An arginine on a loop of the target, an HxlR family transcriptional regulator from bacteria, was the most distinctive residue of this binding site. In the starting design, a 94-residue minibinder, acidic side chains met its positive charge beside a proline-rich target loop.

Target sequence: MKRMPTSCPAEITLHVIGERWKVVIPWFLLQKTMRFSDLLHSMNGITQKMLTQQLKELERDRIVHRTVYPQVPPKVEYSLTPLGRSLEPIVEAMHRWGD

Starting binder: PSPKERVEDLGDFAESLIDYLAVPVFDLEDPEVERKYRALSRRFDAIVYEVNAREHTPEEYRAIIKRLRKILKELEDLTREVIRKLREKAAAAQ

Modelled complex:
Amino acid sequence: MKRMPTSCPAEITLHVIGERWKVVIPWFLLQKTMRFSDLLHSMNGITQKMLTQQLKELERDRIVHRTVYPQVPPKVEYSLTPLGRSLEPIVEAMHRWGD
Amino acid sequence: PSPKERVEDLGDFAESLIDYLAVPVFDLEDPEVERKYRALSRRFDAIVYEVNAREHTPEEYRAIIKRLRKILKELEDLTREVIRKLREKAAAAQ
Repeated sequence: MKRMPTSCPAEITLHVIGERWKVVIPWFLLQKTMRFSDLLHSMNGITQKMLTQQLKELERDRIVHRTVYPQVPPKVEYSLTPLGRSLEPIVEAMHRWGD
Repeated sequence: PSPKERVEDLGDFAESLIDYLAVPVFDLEDPEVERKYRALSRRFDAIVYEVNAREHTPEEYRAIIKRLRKILKELEDLTREVIRKLREKAAAAQ
């Protein structure tokens, strides 16, 4: 699943949130901007390799924004785009239902 | 700066390198590099746990500084290795 579907808009939503980590990562990022290590240690059971893959896919889908600050060493942070933030009602509903 | 502040500064530096390296390390698809990265990450995490577990004396912080400097040196070496290998991979693809 490497391409955005070109048909129903709901299929686009399913591609974004149809995997466990694709919901959990935005949930944490709704709370604050986070570094890779912050996310890794907040998310039980994810590996470094899987988190890297998930973040790259969310960035490709324009849900997450990766900021690299030009300093030594570079500081890297992840945040939600406006599109990613628009998922808040869905993410919060899923969280509430799972309580 | 105090020994505690030096631990914090070195820790932030090391954490920034670990954060930065995640993408290029896994992009290389090189198991040896991945193993080195994971090992360094684990050693760093152990120090963070130790630092956060209690307050330390200045002498204890100075010992932690020495351990962080060693990890930082190894992270810097890994960064150079990763950059070199990415350049080699890019050149081979042309």

All structures and effects here were computed rather than measured, with each outcome resting on how a predicted interface was rated.

That arginine, Arg35, paired with Glu15 and Asp19 on the binder's first helix, while the second helix reached the target's His41, Gln48 and Lys49. Each round mutated the parent, meaning the best design up to that point.

## Round 1: Glu15Asp + Arg38Asn

Glu15Asp + Arg38Asn was expected to hurt badly. Binder Glu15 had formed a salt bridge with target Arg35 and a hydrogen bond with Ser37, while binder Arg38 only grazed the target. The variant could not be placed reliably. A shorter acid may have reached its partners poorly, but the two mutations were not separated.

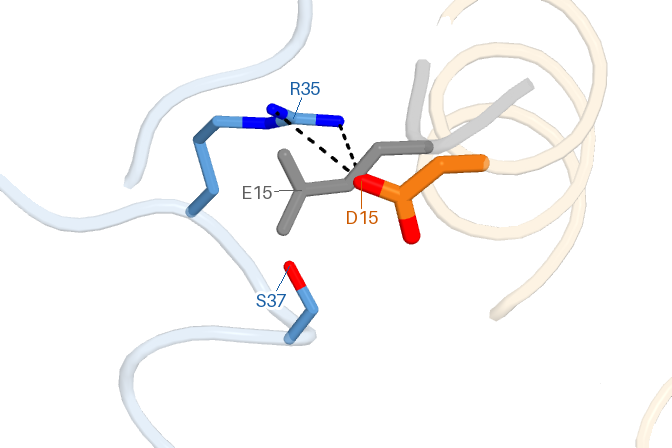
Glu15Asp beside target Arg35 and Ser37, with the old side chain gray, the new one orange and target residues blue. Dashes in these pictures mark polar contacts in a single prediction; the text follows the consensus of the predictions, so the two can differ.

## Round 2: Glu15Tyr

On its own, Glu15Tyr was predicted to hurt. The tyrosine rested against target Ser37 but gave up the hydrogen bond to it and the salt bridge to Arg35. Those polar contacts apparently outweighed any cost of holding an acid near the target's Asp38.

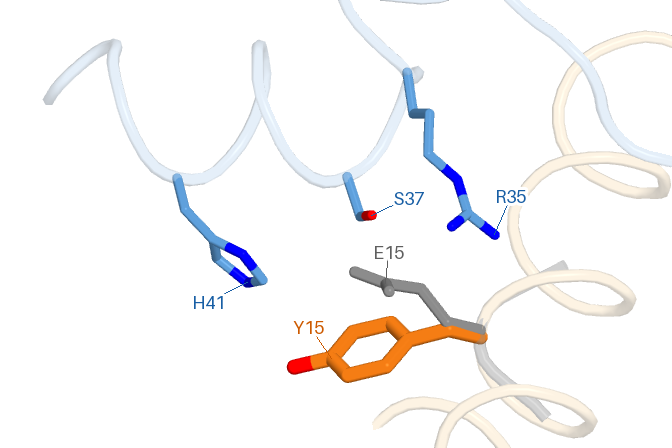
Glu15Tyr with target Arg35, Ser37 and His41.

## Round 3: Ser16Pro + Ser41Leu

The prediction was that Ser16Pro + Ser41Leu would hurt greatly. Binder Ser16 had hydrogen-bonded to target Arg35, and binder Ser41 to target Gln48. No dependable arrangement emerged for the variant. Proline tends to disrupt helices and leucine's side chain cannot hydrogen-bond, so either could have been responsible.

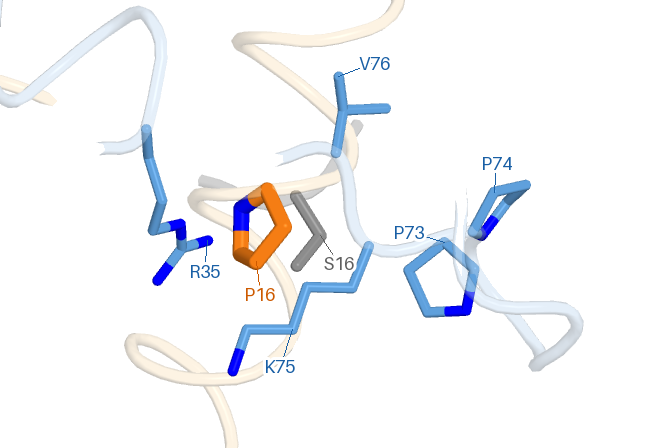
Ser16Pro, laid onto the parent's pose, near target Arg35 and Pro73 to Val76.

## Round 4: Phe13Trp + Arg38Glu

Phe13Trp + Arg38Glu was expected to help, and both mutations entered the parent. On the first helix, tryptophan covered target Val72 and Pro73 as phenylalanine had. On the second, glutamate merely brushed target Gln48 and Lys49, like the arginine before it. The contacts therefore did not explain the gain, although a broader ring or a more suitable charge near the lysine might have contributed.

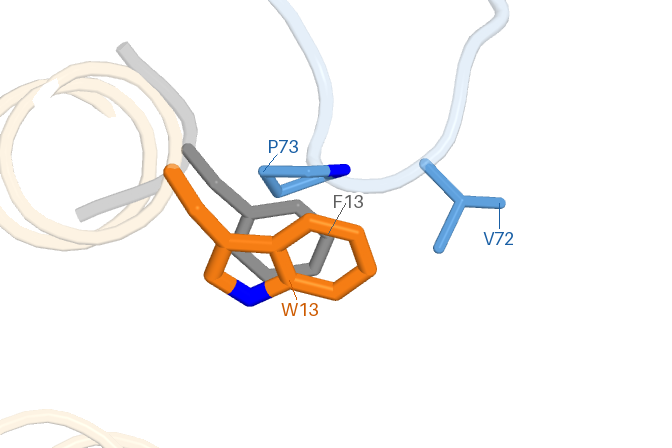
Phe13Trp against target Val72 and Pro73.

## Round 5: Phe26Leu

Phe26Leu, on the first helix, was predicted to hurt. The phenylalanine had lain across Gln48, Lys49 and Thr52 of a target helix, whereas leucine exchanged Gln48 for Gln53. A flat ring can cover the hydrocarbon portions of long polar side chains, and the smaller, branched leucine probably did this less well.

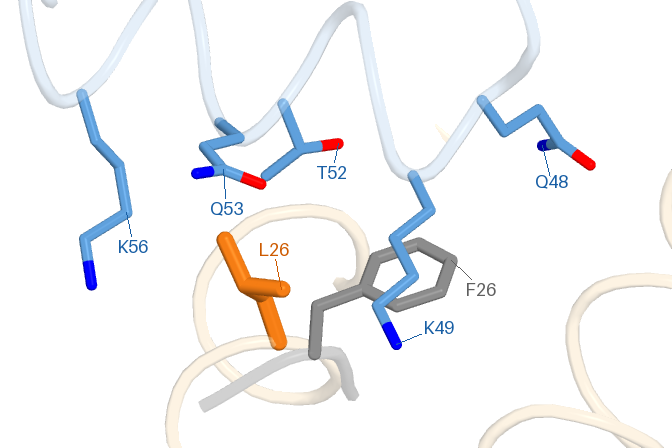
Phe26Leu among target Gln48, Lys49, Thr52, Gln53 and Lys56.

## Round 6: Ser41His + Asp45Thr

Together, Ser41His + Asp45Thr were expected to hurt severely. The new histidine preserved the hydrogen bond to target Gln48, but threonine lost the one that binder Asp45 had made to the target's His41. Binder Tyr37 also left target Gln48. The second helix may have sat less well, and a new hydrogen bond from the backbone of binder Tyr20 to target Arg66 evidently did not compensate.

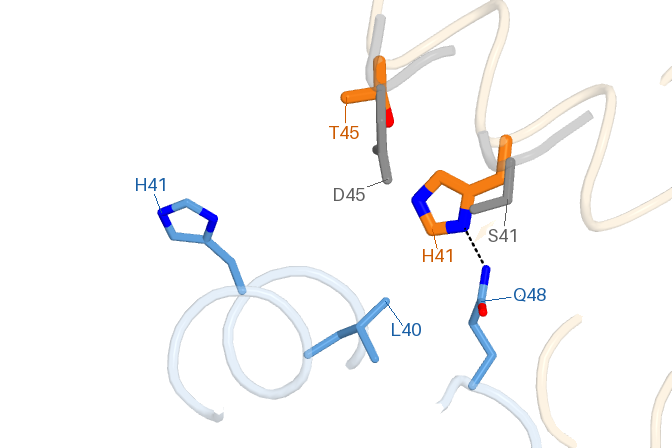
Ser41His + Asp45Thr facing target Leu40, His41 and Gln48.

## Round 7: Asp19Leu + Tyr37Ala

Asp19Leu + Tyr37Ala hurt the predicted interface greatly. Binder Asp19 had paired with target Arg35, touched Phe36 and hydrogen-bonded to both the backbone and side chain of Ser37. Leucine could supply none of that polar chemistry, and alanine removed the ring that had leaned on target Gln48. With the variant's placement uncertain, both losses remained plausible causes.

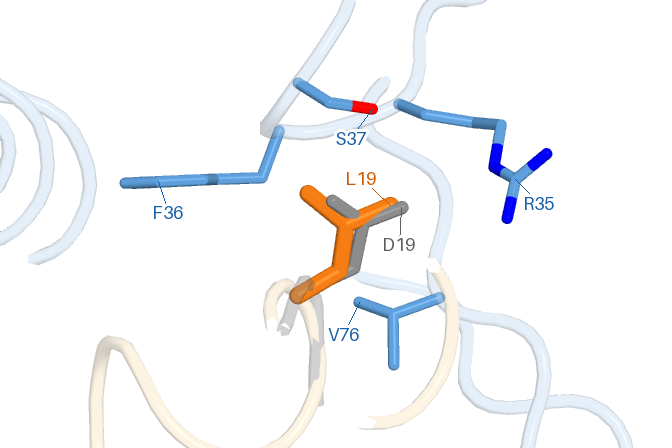
Asp19Leu, superposed on the parent's pose, with target Arg35, Phe36, Ser37 and Val76.

## Round 8: Glu34Phe + Glu38Val

The second-helix pair Glu34Phe + Glu38Val was expected to hurt. Binder Glu34's salt bridge to target Lys49 gave way to simple packing, and the valine only skimmed target Gln48. Binder Phe26 also lost target Gln48 while gaining Gln53 and Lys56. This suggested that the patch was better served by acids than by extra hydrophobic surface.

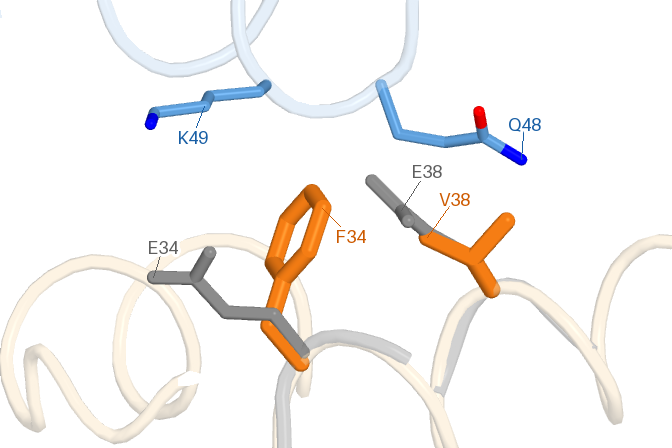
Glu34Phe + Glu38Val beside target Gln48 and Lys49.

## Round 9: Phe26Tyr

Phe26Tyr was predicted to help and was carried forward. Tyrosine covered the same target residues, Gln48, Lys49 and Thr52, so no new contact accounted for the improvement. Its hydroxyl may have suited the polar surroundings while the ring preserved the fit.

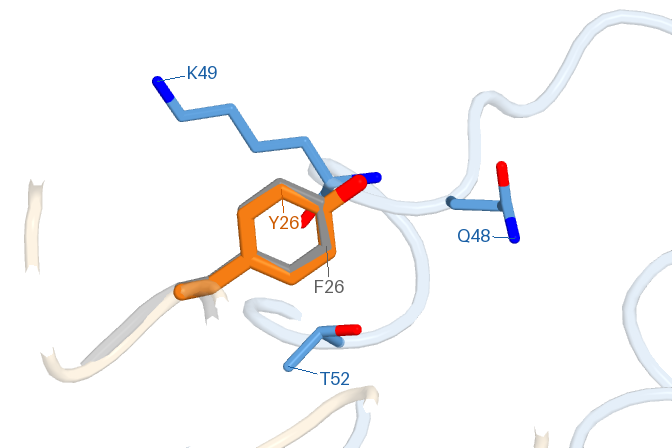
Phe26Tyr over target Gln48, Lys49 and Thr52.

## Round 10: Tyr26Trp + Glu34Trp

By the computation, Tyr26Trp + Glu34Trp would hurt considerably. Binder Trp26 lost target Gln48 and reached Gln53 and Lys56, while binder Trp34 touched target Gln48 and Lys49 without a salt bridge. Binder Tyr37 and Asp45 also lost their contacts with target Gln48 and His41, respectively, as though the added bulk had displaced the second helix.

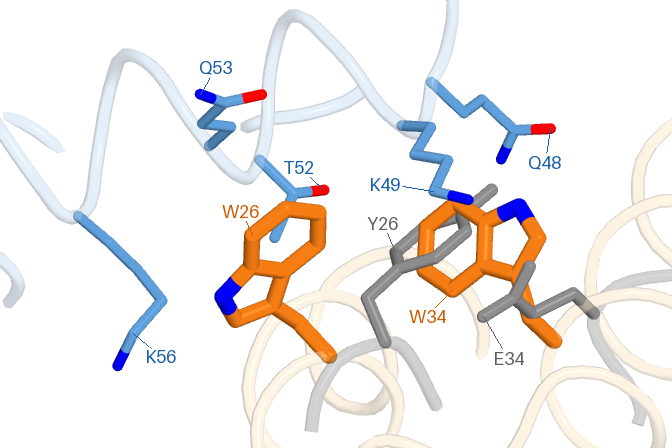
Tyr26Trp + Glu34Trp with target Gln48, Lys49, Thr52, Gln53 and Lys56.

## Round 11: Tyr20Phe + Ser41Lys

Tyr20Phe + Ser41Lys was expected to hurt badly. Binder Tyr20 had rested on target Pro74 and Val76, which phenylalanine should also be able to do. Suspicion thus fell more on the long, charged lysine replacing a small serine beside target Gln48, but there was no trustworthy model of the complex to confirm it.

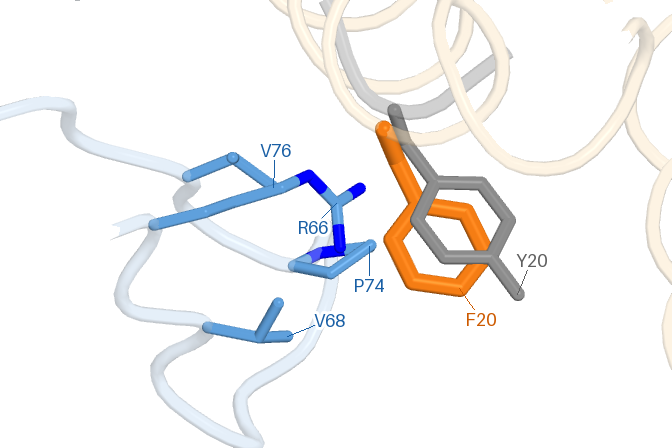
Tyr20Phe near target Arg66, Val68, Pro74 and Val76.

## Round 12: Tyr26Gln

The single mutation Tyr26Gln was predicted to hurt greatly. Glutamine hydrogen-bonded to the backbone of target Lys49 and touched Thr52 and Gln53, but left Gln48. Elsewhere, binder Tyr37 gained a hydrogen bond to target Gln48, and binder Asp45 lost its bond to target His41. The new hydrogen bonds seemed a poor exchange for the ring's packing.

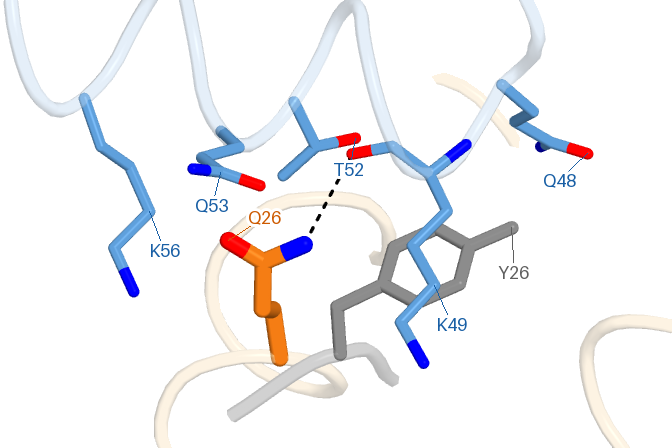
Tyr26Gln alongside target Gln48, Lys49, Thr52, Gln53 and Lys56.

## Round 13: Asp27Ala + Ser41Asp

In combination, Asp27Ala + Ser41Asp were expected to hurt severely. Alanine removed the first helix's salt bridge to target Lys56, while the new aspartate kept the hydrogen bond to target Gln48. The missing salt bridge was the visible loss, though a charge at binder position 41 may have carried its own cost.

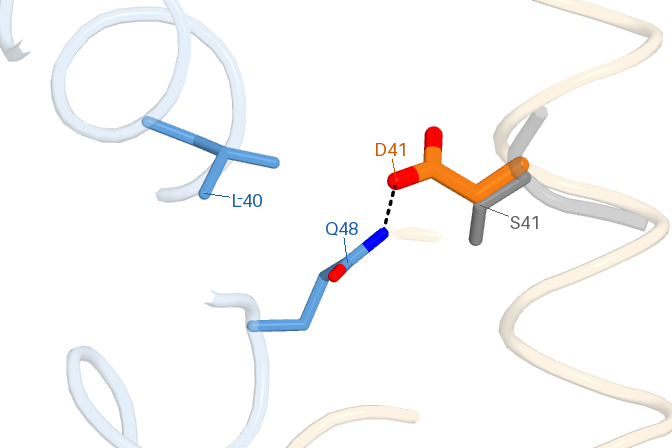
Ser41Asp next to target Leu40 and Gln48.

## Round 14: Tyr20Phe + Tyr26Asp

Tyr20Phe + Tyr26Asp was predicted to hurt. Binder Phe20 retained the packing against target Pro74 and Val76, and its backbone hydrogen-bonded to Arg66. Binder Asp26 formed salt bridges with target Lys49 and Lys56 but no longer touched Gln48. Charge pairing may have made up for only part of what the ring had provided.

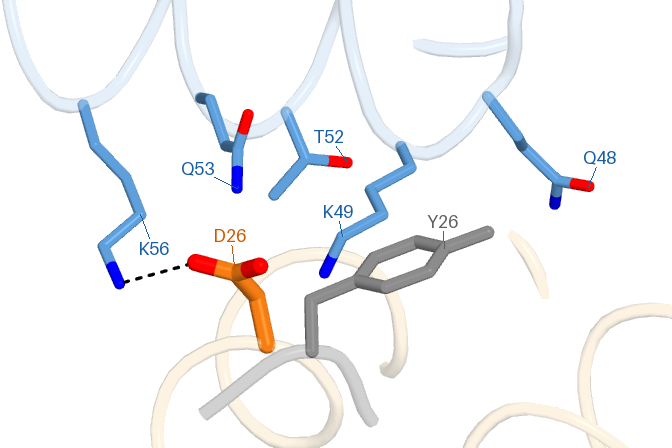
Tyr26Asp with target Gln48, Lys49, Thr52, Gln53 and Lys56.

## Round 15: Trp13Met + Val23Arg

Trp13Met + Val23Arg was expected to help, and this variant became the parent. Methionine kept target Pro73 but let go of Val72. Farther along the first helix, valine had touched only target Arg66, whereas arginine also reached Lys56 and formed a salt bridge with Glu59. Binder Tyr37 gained a hydrogen bond to target Gln48 as well. The new charge pair plausibly outweighed repulsion from target Arg66, although neither mutation was tested alone.

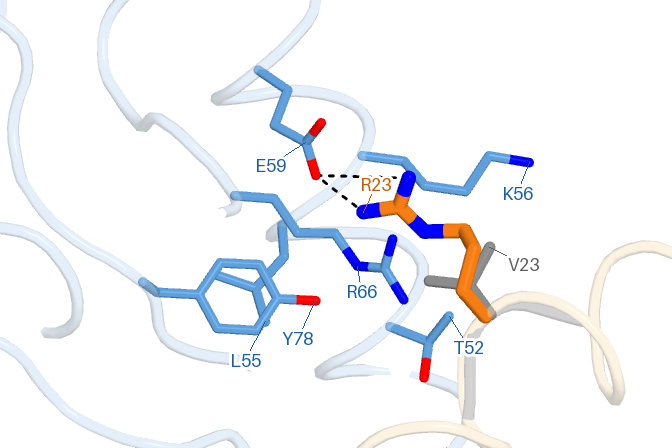
Val23Arg among target Thr52, Leu55, Lys56, Glu59, Arg66 and Tyr78.

## Round 16: Ser16Met + Tyr20Asp

The expectation for Ser16Met + Tyr20Asp was that it would hurt. Methionine lay against target Pro73 and Lys75 but lacked serine's hydrogen bond to Arg35. Aspartate kept target Pro74 and lost Val76, and binder Tyr37 lost its hydrogen bond to target Gln48. A small acid was probably a poor match for a surface of proline and valine, though the lost bonds could also explain the result.

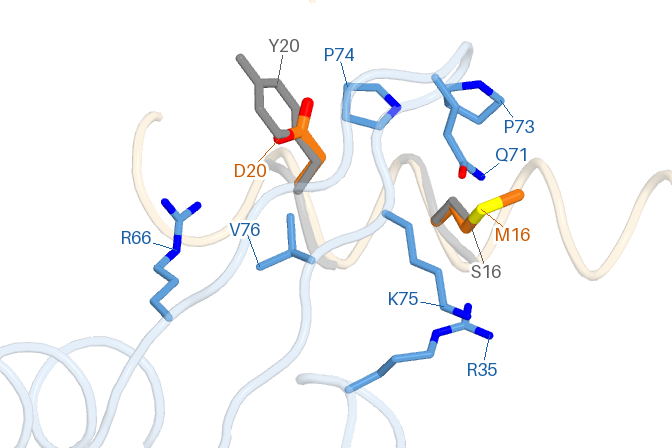
Ser16Met + Tyr20Asp near target Arg35, Arg66, Gln71 and Pro73 to Val76.

## Round 17: Asp19Lys + Arg23Met

Asp19Lys + Arg23Met was predicted to hurt badly. Lysine put a positive charge where an acid had paired with target Arg35, and methionine removed the charge that had paired with target Glu59. These were likely causes, but the binder's position was too uncertain to read new contacts.

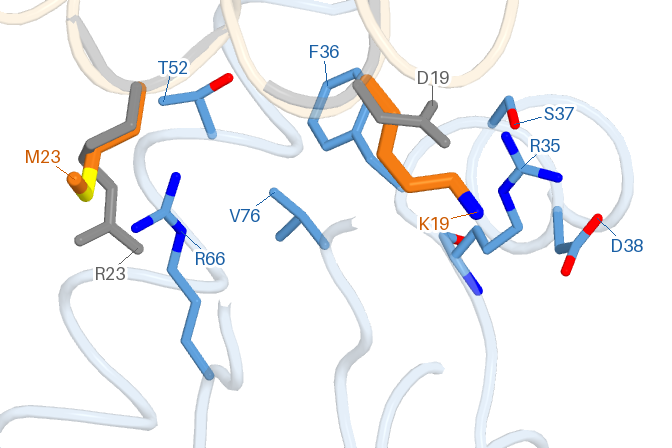
Asp19Lys + Arg23Met, laid onto the parent's pose, with target residues including Arg35, Ser37, Thr52 and Arg66.

## The resulting design

The best design came from round 15, and its predicted interface was far better than the starting one. It differed from the start by Phe13Met + Val23Arg + Phe26Tyr + Arg38Glu.

Final binder: PSPKERVEDLGDMAESLIDYLARPVYDLEDPEVERKYEALSRRFDAIVYEVNAREHTPEEYRAIIKRLRKILKELEDLTREVIRKLREKAAAAQ

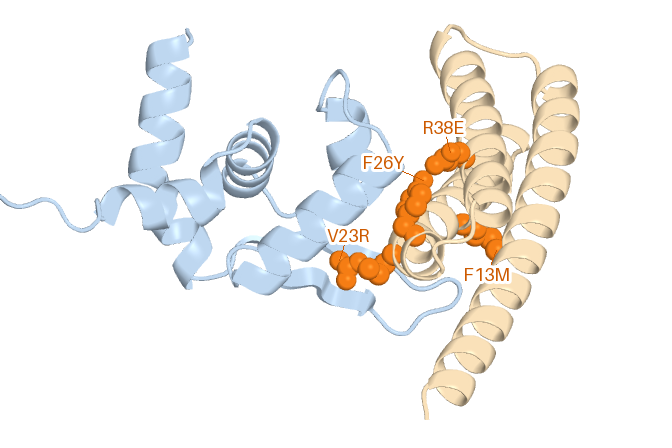
The final complex, with the target pale blue, the binder pale orange and side chains that differ from the start as orange spheres.

On the binder's first helix, the predictions favored a polar cluster of Glu15, Ser16 and Asp19 around target Arg35, with the acids also bonding to Ser37. Only position 15 of this cluster was tested alone. Beside it, binder Met13, Leu17 and Tyr20 supplied hydrophobic cover for the target's Pro73, Pro74 and Val76. Position 26 gave the clearest preference: a single aromatic ring, ideally tyrosine, spanning target Gln48, Lys49 and Thr52.

The favored design also matched charges, with binder Arg23, Asp27 and Glu34 facing target Glu59, Lys56 and Lys49, respectively. Its second helix offered Tyr37 and a small Ser41 to target Gln48, and Asp45 to target His41. Every replacement of binder Asp19 or Ser41 fared far worse, although each came with another mutation. Overall, the predictions argued against removing the paired acids, enlarging position 41, or trading the ring at position 26 for a smaller side chain, even one that made new polar contacts.